# Nanobody replacements against the cell division suppressor protein

Target, the cell division suppressor protein: MSKPLIFTVLLMATALLAGYTAEPEPQLISYKVTVRDGESVWDACARVASDKDRMQELVYNALKENRINDPGNVQPGTELIIRVKEMK

Starting nanobody (both chains are numbered sequentially): QVQLQESGGGSVQAGGSLRLSCVASGSIVDIGFWDWYRQAPGKQRELVAGILHSGFAFYGDFVKGRFTISRDNAKNTVYLQMDSLKPEDTAVYYCAAISSSDLSMDDPYWGHGTQVTVSS

Structure prediction before any mutation:
Amino acid sequence: MSKPLIFTVLLMATALLAGYTAEPEPQLISYKVTVRDGESVWDACARVASDKDRMQELVYNALKENRINDPGNVQPGTELIIRVKEMK
Amino acid sequence: QVQLQESGGGSVQAGGSLRLSCVASGSIVDIGFWDWYRQAPGKQRELVAGILHSGFAFYGDFVKGRFTISRDNAKNTVYLQMDSLKPEDTAVYYCAAISSSDLSMDDPYWGHGTQVTVSS
Repeated sequence: MSKPLIFTVLLMATALLAGYTAEPEPQLISYKVTVRDGESVWDACARVASDKDRMQELVYNALKENRINDPGNVQPGTELIIRVKEMK
Repeated sequence: QVQLQESGGGSVQAGGSLRLSCVASGSIVDIGFWDWYRQAPGKQRELVAGILHSGFAFYGDFVKGRFTISRDNAKNTVYLQMDSLKPEDTAVYYCAAISSSDLSMDDPYWGHGTQVTVSS
């Protein structure tokens, strides 16, 4: 049984900024993004994507994070947690 | 509880093919996401491919059309067909699953891993 909490390292780094010597890894930043009218998950991700993100990977990870099994059925007003690579 | 078991790993020559399988058992309701990850010694684990219940598939850039993910929902099984294998594909391959039926579940579930070794 292995439980890689993929998000834990980044969240700890951001939560403990003042208390730790800096070498956070991996370097993901979380955004809470509201889906706009007429907007897809792709569009929502694109609003926060960094230069280091590959859009297909970012969208796939956002779908997983938010448990969206059918991306064609996402309503306006839905809030998404989107985790992007640092350096933006 | 859900248990995942990979199979189909082994040793092949460069240019060869392998088909990995991962079956879920236990108290399974519905798998929303299947992933394949791999990890080589001294390297970080990386996402190889993923597939949603709808059939939408994602592939890591390094795959370059060589691998195909598929799923059989009736058998609670995900597959990874790996063609044109290269020595750099040598790694332990893990399947992971996220349930679609309970958005508050304690997932992802992970398999134990299966070794893939590609010799030149």

All structures here are predicted, and every binding outcome is computed from them rather than measured.

## Trial 1

Problem: What does Phe58Ala/Met105Ala do to the starting nanobody?

Solution: It is predicted to strengthen binding greatly and becomes the template. In CDR2, Ala58 keeps Phe58's packing against target Gln56 and Tyr60 but leaves Glu57. In CDR3, Ala105 gains a backbone hydrogen bond to target Arg67, although binder Asp107 loses its salt bridge there. Binder Phe56 now meets target Gln56 and Val59, so removing bulk may let CDR2 settle closer. Neither replacement is tested alone.

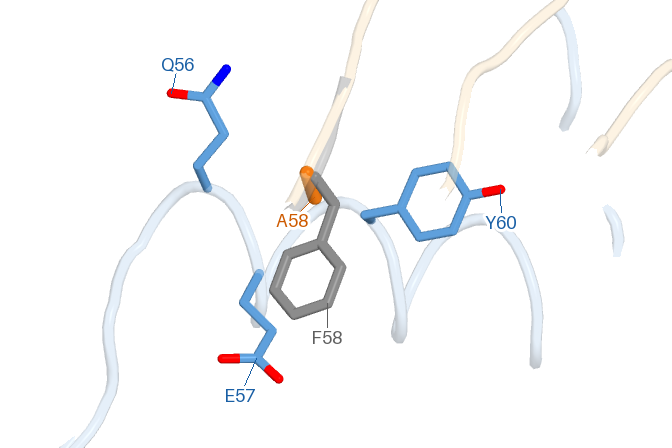
Phe58Ala near target Gln56, Glu57 and Tyr60, with the old side chain gray, the new orange and the target blue. Dashes in these pictures mark polar contacts in a single prediction; a bond that most other predictions lack is treated as absent in the text.

## Trial 2

Problem: How does the template respond to Ile28Val/Gly32Ser/Leu103Arg?

Solution: Predicted binding is essentially unchanged, so the template stays. Ser32 in CDR1 hydrogen-bonds to target Asn69, which glycine only grazes, but Arg103 gives up leucine's contacts with target Arg67. Gain and loss may cancel. Binder position 28 stays off the interface.

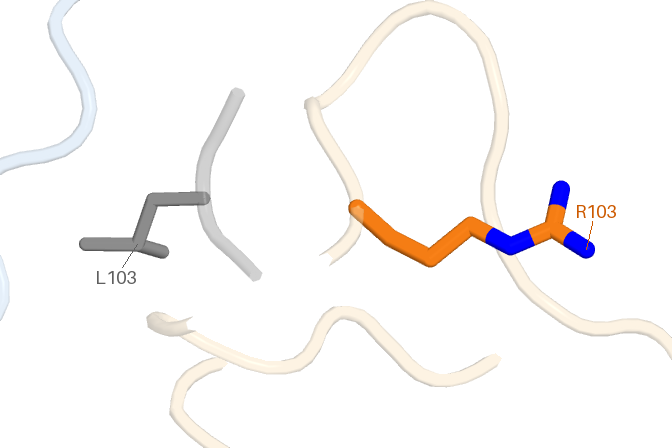
Leu103Arg, with no target residue near enough to draw.

## Trial 3

Problem: What follows from Trp34Met/Ala57Ile/Leu103Arg?

Solution: Binding is predicted to hold steady, and the template is kept. Met34, like tryptophan, only brushes target Tyr60. Ile57 preserves the bond to target Gln56, which needs only its backbone. Arg103 largely leaves target Arg67, perhaps offset by new packing on target Leu63 and Asn69.

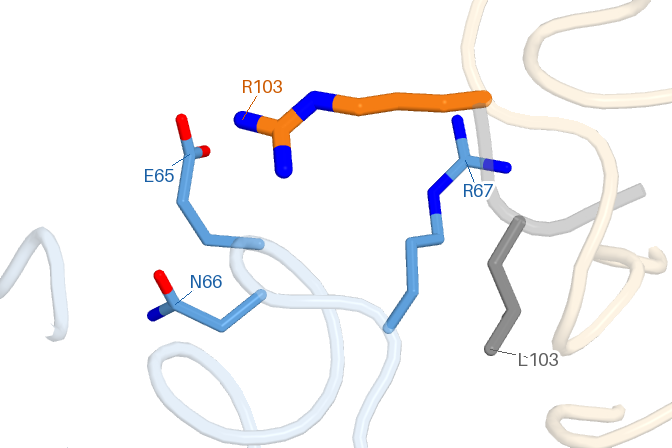
Leu103Arg near target Glu65, Asn66 and Arg67.

## Trial 4

Problem: What is the effect of Gly32Ile/Asp35Ser/Leu103Pro?

Solution: The variant is predicted to bind far more weakly, with no reliable pose. The template's Asp35 in CDR1 hydrogen-bonds to target Tyr60 and pairs with Lys64, a salt bridge serine cannot make. Proline may also distort the CDR3 backbone beside target Arg67.

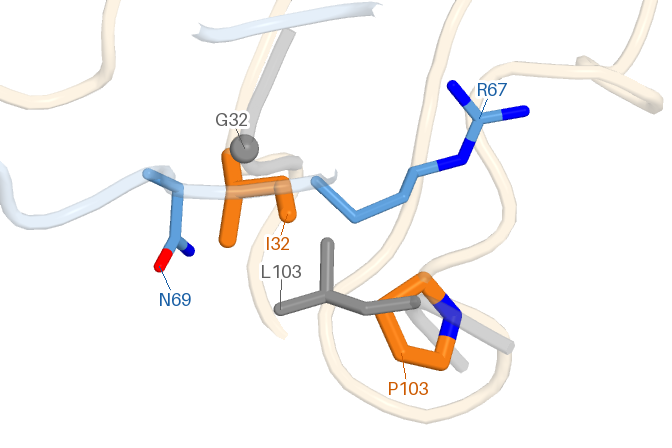
Leu103Pro and Gly32Ile overlaid on the template's pose, near target Arg67 and Asn69.

## Trial 5

Problem: How does Gly32Asn/Ala58Tyr/Asp106Gly fare?

Solution: It is predicted to impair binding sharply. Asn32 hydrogen-bonds to target Asn69, Tyr58 to target Arg54, and Gly106 keeps the backbone bond to target Arg67. Yet binder Phe56 loses target Gln56 and Val59, suggesting that a ring at 58 displaces CDR2.

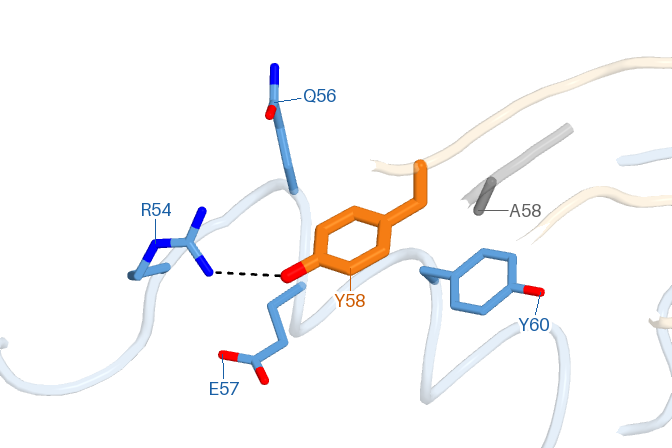
Ala58Tyr near target Arg54, Gln56, Glu57 and Tyr60.

## Trial 6

Problem: What happens with Phe33Asn/Gly50Ile/Tyr59Gln?

Solution: Predicted binding weakens greatly, and placement becomes uncertain. The template's Phe33 in CDR1 spreads across target Tyr60, Leu63, Lys64 and Arg67 through Asn69, too broad a patch for asparagine. Ile50 may crowd target Tyr60, while binder Tyr59's bond to target Arg54 uses only backbone.

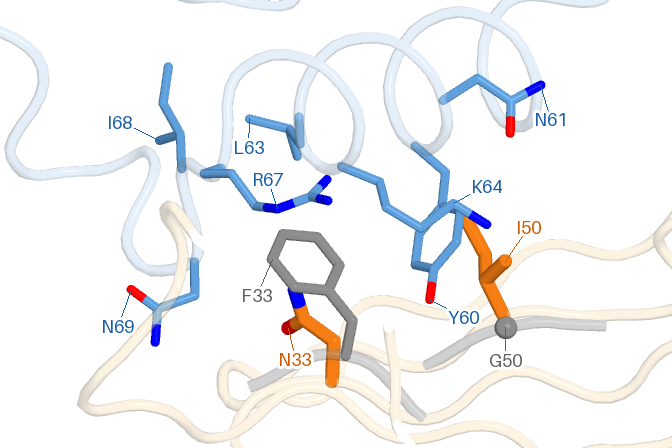
Phe33Asn and Gly50Ile overlaid on the template's pose, around target Tyr60, Leu63 and Lys64.

## Trial 7

Problem: How does Phe33Gln/Asp35Gly/Asp106Trp affect binding?

Solution: These replacements are predicted to diminish binding severely, leaving no dependable pose. They remove both the ring and the charge facing target Tyr60 and Lys64, a plausible cause. Trp106 also adds bulk where the binder's backbone meets target Arg67.

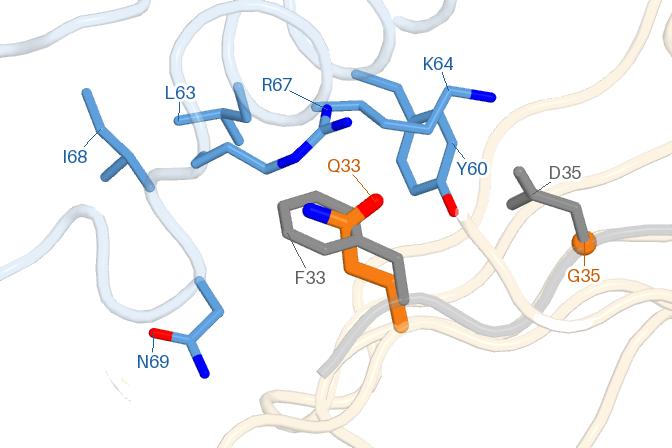
Phe33Gln and Asp35Gly overlaid on the template's pose, around target Tyr60, Lys64 and Arg67.

## Trial 8

Problem: What does Gly50Ile/Leu52Ile/Ala58His do in CDR2?

Solution: The variant is predicted to bind much more weakly and cannot be placed with confidence. All three template residues border target Tyr60, and Leu52 also touches target Pro71. Extra bulk at 50 and 58 may overfill this space.

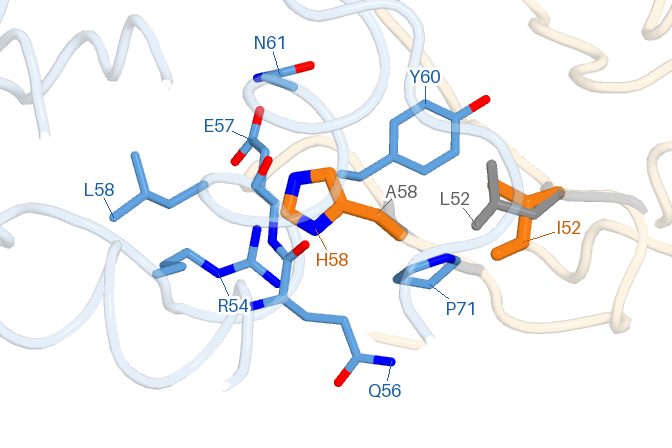
Leu52Ile and Ala58His overlaid on the template's pose, near target Gln56, Tyr60 and Pro71.

## Trial 9

Problem: What comes of Leu52Phe/Ala57Gln/Tyr59Arg?

Solution: The trio is predicted to weaken binding heavily, with no clear pose. Phe52 may fit poorly between target Tyr60 and Pro71. Binder positions 57 and 59 bond through backbone to target Gln56 and Arg54, and Arg59 could repel the latter.

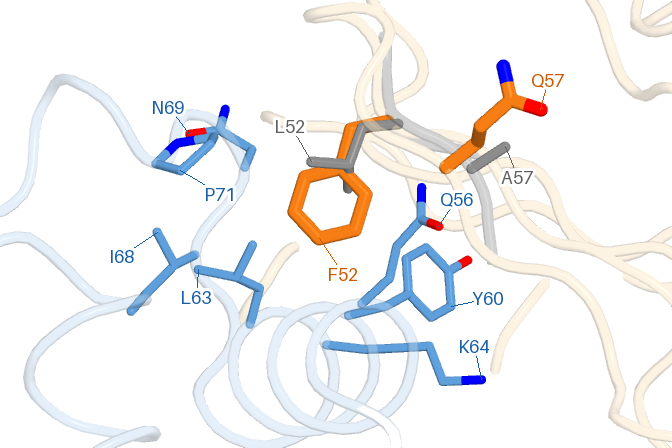
Leu52Phe and Ala57Gln near target Gln56, Tyr60 and Pro71.

## Trial 10

Problem: What is the result of Phe56Tyr/Ile98Leu?

Solution: The pair is predicted to impair binding. Tyr56 retains the packing on target Gln56, Val59 and Tyr60 and adds a hydrogen bond to Gln56's backbone. Leu98 in CDR3 keeps target Lys64 but loses Arg67. That loss, or the cost of burying a hydroxyl, may outweigh the new bond.

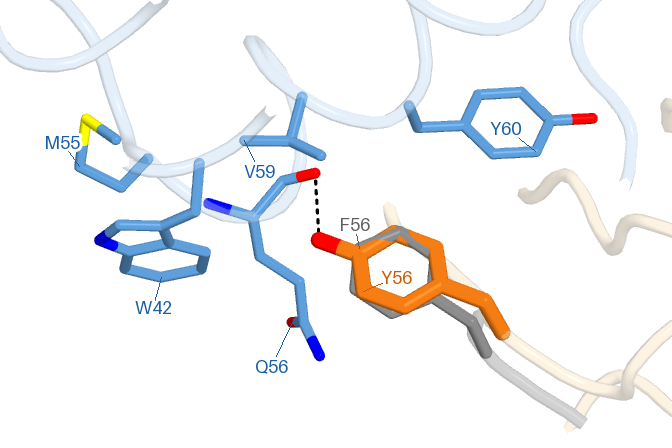
Phe56Tyr near target Trp42, Gln56, Val59 and Tyr60.

## Trial 11

Problem: How does the template take Phe33Asp/Ile51Asn?

Solution: Predicted binding diminishes greatly, and no trustworthy pose emerges. Asp33 puts a charge where the ring covers target Tyr60 and Leu63. Polar Asn51 may unsettle the CDR2 backbone that bonds to target Tyr60.

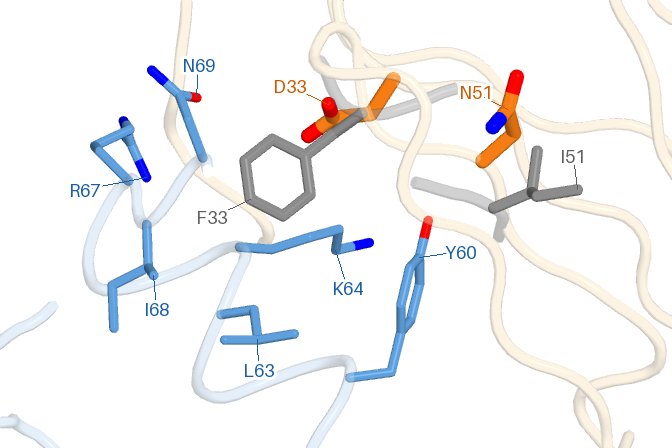
Phe33Asp and Ile51Asn around target Tyr60, Leu63 and Lys64.

## Trial 12

Problem: What changes with Phe33Ser/Trp34Arg/Ile51Leu?

Solution: This variant is predicted to bind far more weakly. Of the ring's partners, Ser33 keeps only target Lys64. Arg34 still just grazes target Tyr60, and Leu51 retains its backbone bond there. The nanobody shifts, gaining framework contacts but losing CDR2 packing on target Gln56, Val59 and Pro71.

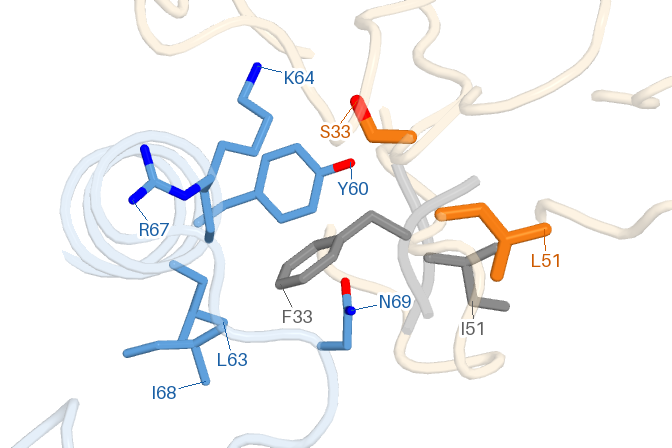
Phe33Ser and Ile51Leu around target Tyr60, Leu63 and Lys64.

## Trial 13

Problem: What does Asp35Asn/Phe56Leu bring?

Solution: It is predicted to weaken binding drastically, leaving the pose unresolved. Asparagine resembles Asp35 in shape but lacks the charge for target Lys64. Leucine offers less surface than Phe56 to target Gln56, Val59 and Tyr60. Either could be responsible.

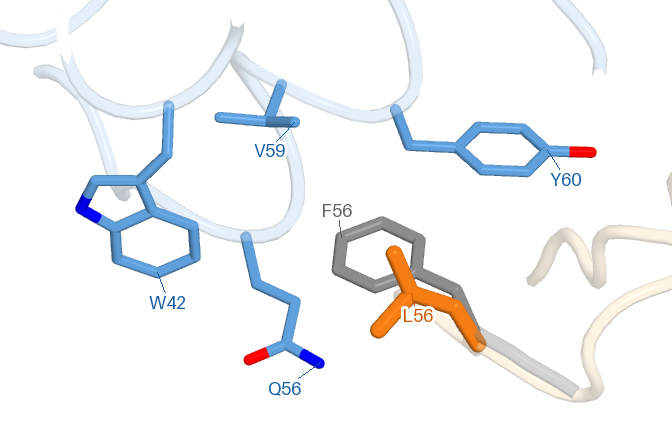
Phe56Leu overlaid on the template's pose, near target Trp42, Gln56, Val59 and Tyr60.

## Trial 14

Problem: How does Gly32Ser/Asp102Ala/Leu103Arg perform?

Solution: It is predicted to boost binding and becomes the template. Ser32 and the backbone of binder Ser100 hydrogen-bond to target Asn69. Arg103 keeps leucine's backbone bond to target Arg67, though not its packing, and Ala102 brushes Arg67, whereas aspartate makes no lasting contact. Comparison with trial 2 suggests Ala102 helps arrange CDR3, although that variant also carries Ile28Val.

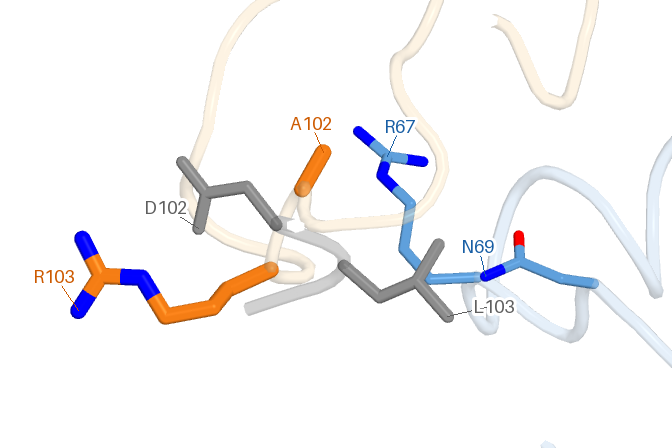
Leu103Arg and Asp102Ala near target Arg67 and Asn69.

## Trial 15

Problem: What does Phe33Ser/Ile51Val/Arg103Lys do to this template?

Solution: Binding is predicted to weaken sharply, with no credible pose. Ile51 and Arg103 reach target Tyr60 and Arg67 through backbone, and their replacements are conservative. Losing Phe33's packing on target Tyr60, Leu63 and Lys64 seems the likelier cause.

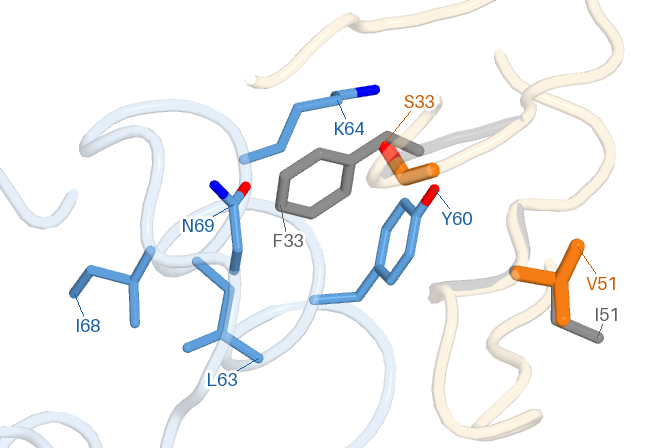
Phe33Ser and Ile51Val overlaid on the template's pose, around target Tyr60, Leu63 and Lys64.

## Trial 16

Problem: What is the outcome of Phe33Leu/Ile51Leu?

Solution: The pair is predicted to impair binding greatly, and the pose is uncertain. Leu33 is hydrophobic but lacks a flat ring for target Tyr60, Leu63 and Lys64, so shape may matter too. Leu51, whose backbone could still bond to target Tyr60, may share the blame.

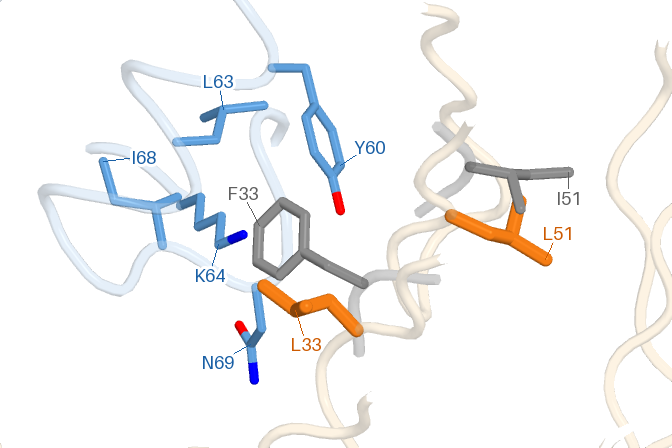
Phe33Leu and Ile51Leu around target Tyr60, Leu63 and Lys64.

## What this target wants

The best design, from trial 14, carries Gly32Ser/Phe58Ala/Asp102Ala/Leu103Arg/Met105Ala. It is predicted to bind far more tightly than the start, with moderate confidence in its interface.

Final sequence: QVQLQESGGGSVQAGGSLRLSCVASGSIVDISFWDWYRQAPGKQRELVAGILHSGFAAYGDFVKGRFTISRDNAKNTVYLQMDSLKPEDTAVYYCAAISSSARSADDPYWGHGTQVTVSS

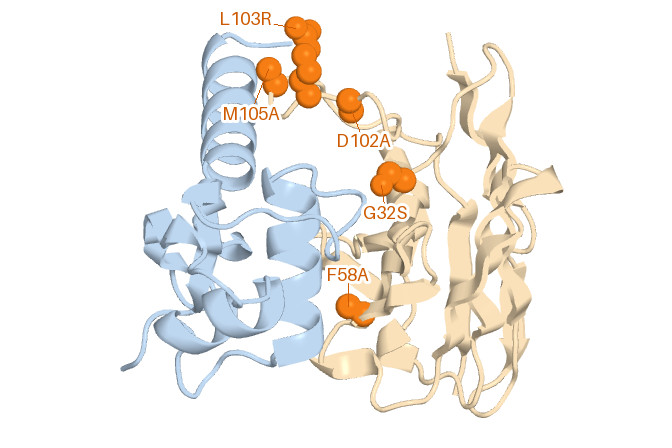
The final complex, with the target pale blue, the binder pale orange and changed side chains as orange spheres.

The predictions favor a binder centered on the target helix bearing Tyr60 and Lys64. It has aromatic Phe33 and Phe56 against the helix, acidic Asp35 and hydrogen-bonding Tyr37 at target Lys64, and small residues at 50 and 58. At the edges, binder Asp61 pairs with target Arg54, Ser32 bonds to target Asn69, Leu52 covers target Pro71, and Ile98 packs along target Lys64 and Arg67. CDR3, with alanines at 102 and 105, holds target Arg67 largely through backbone.

The predictions disfavor losing the ring at binder position 33, neutralizing 35, or crowding CDR2, even when a new hydrogen bond results. Because replacements always come in groups, each single-position preference remains an inference.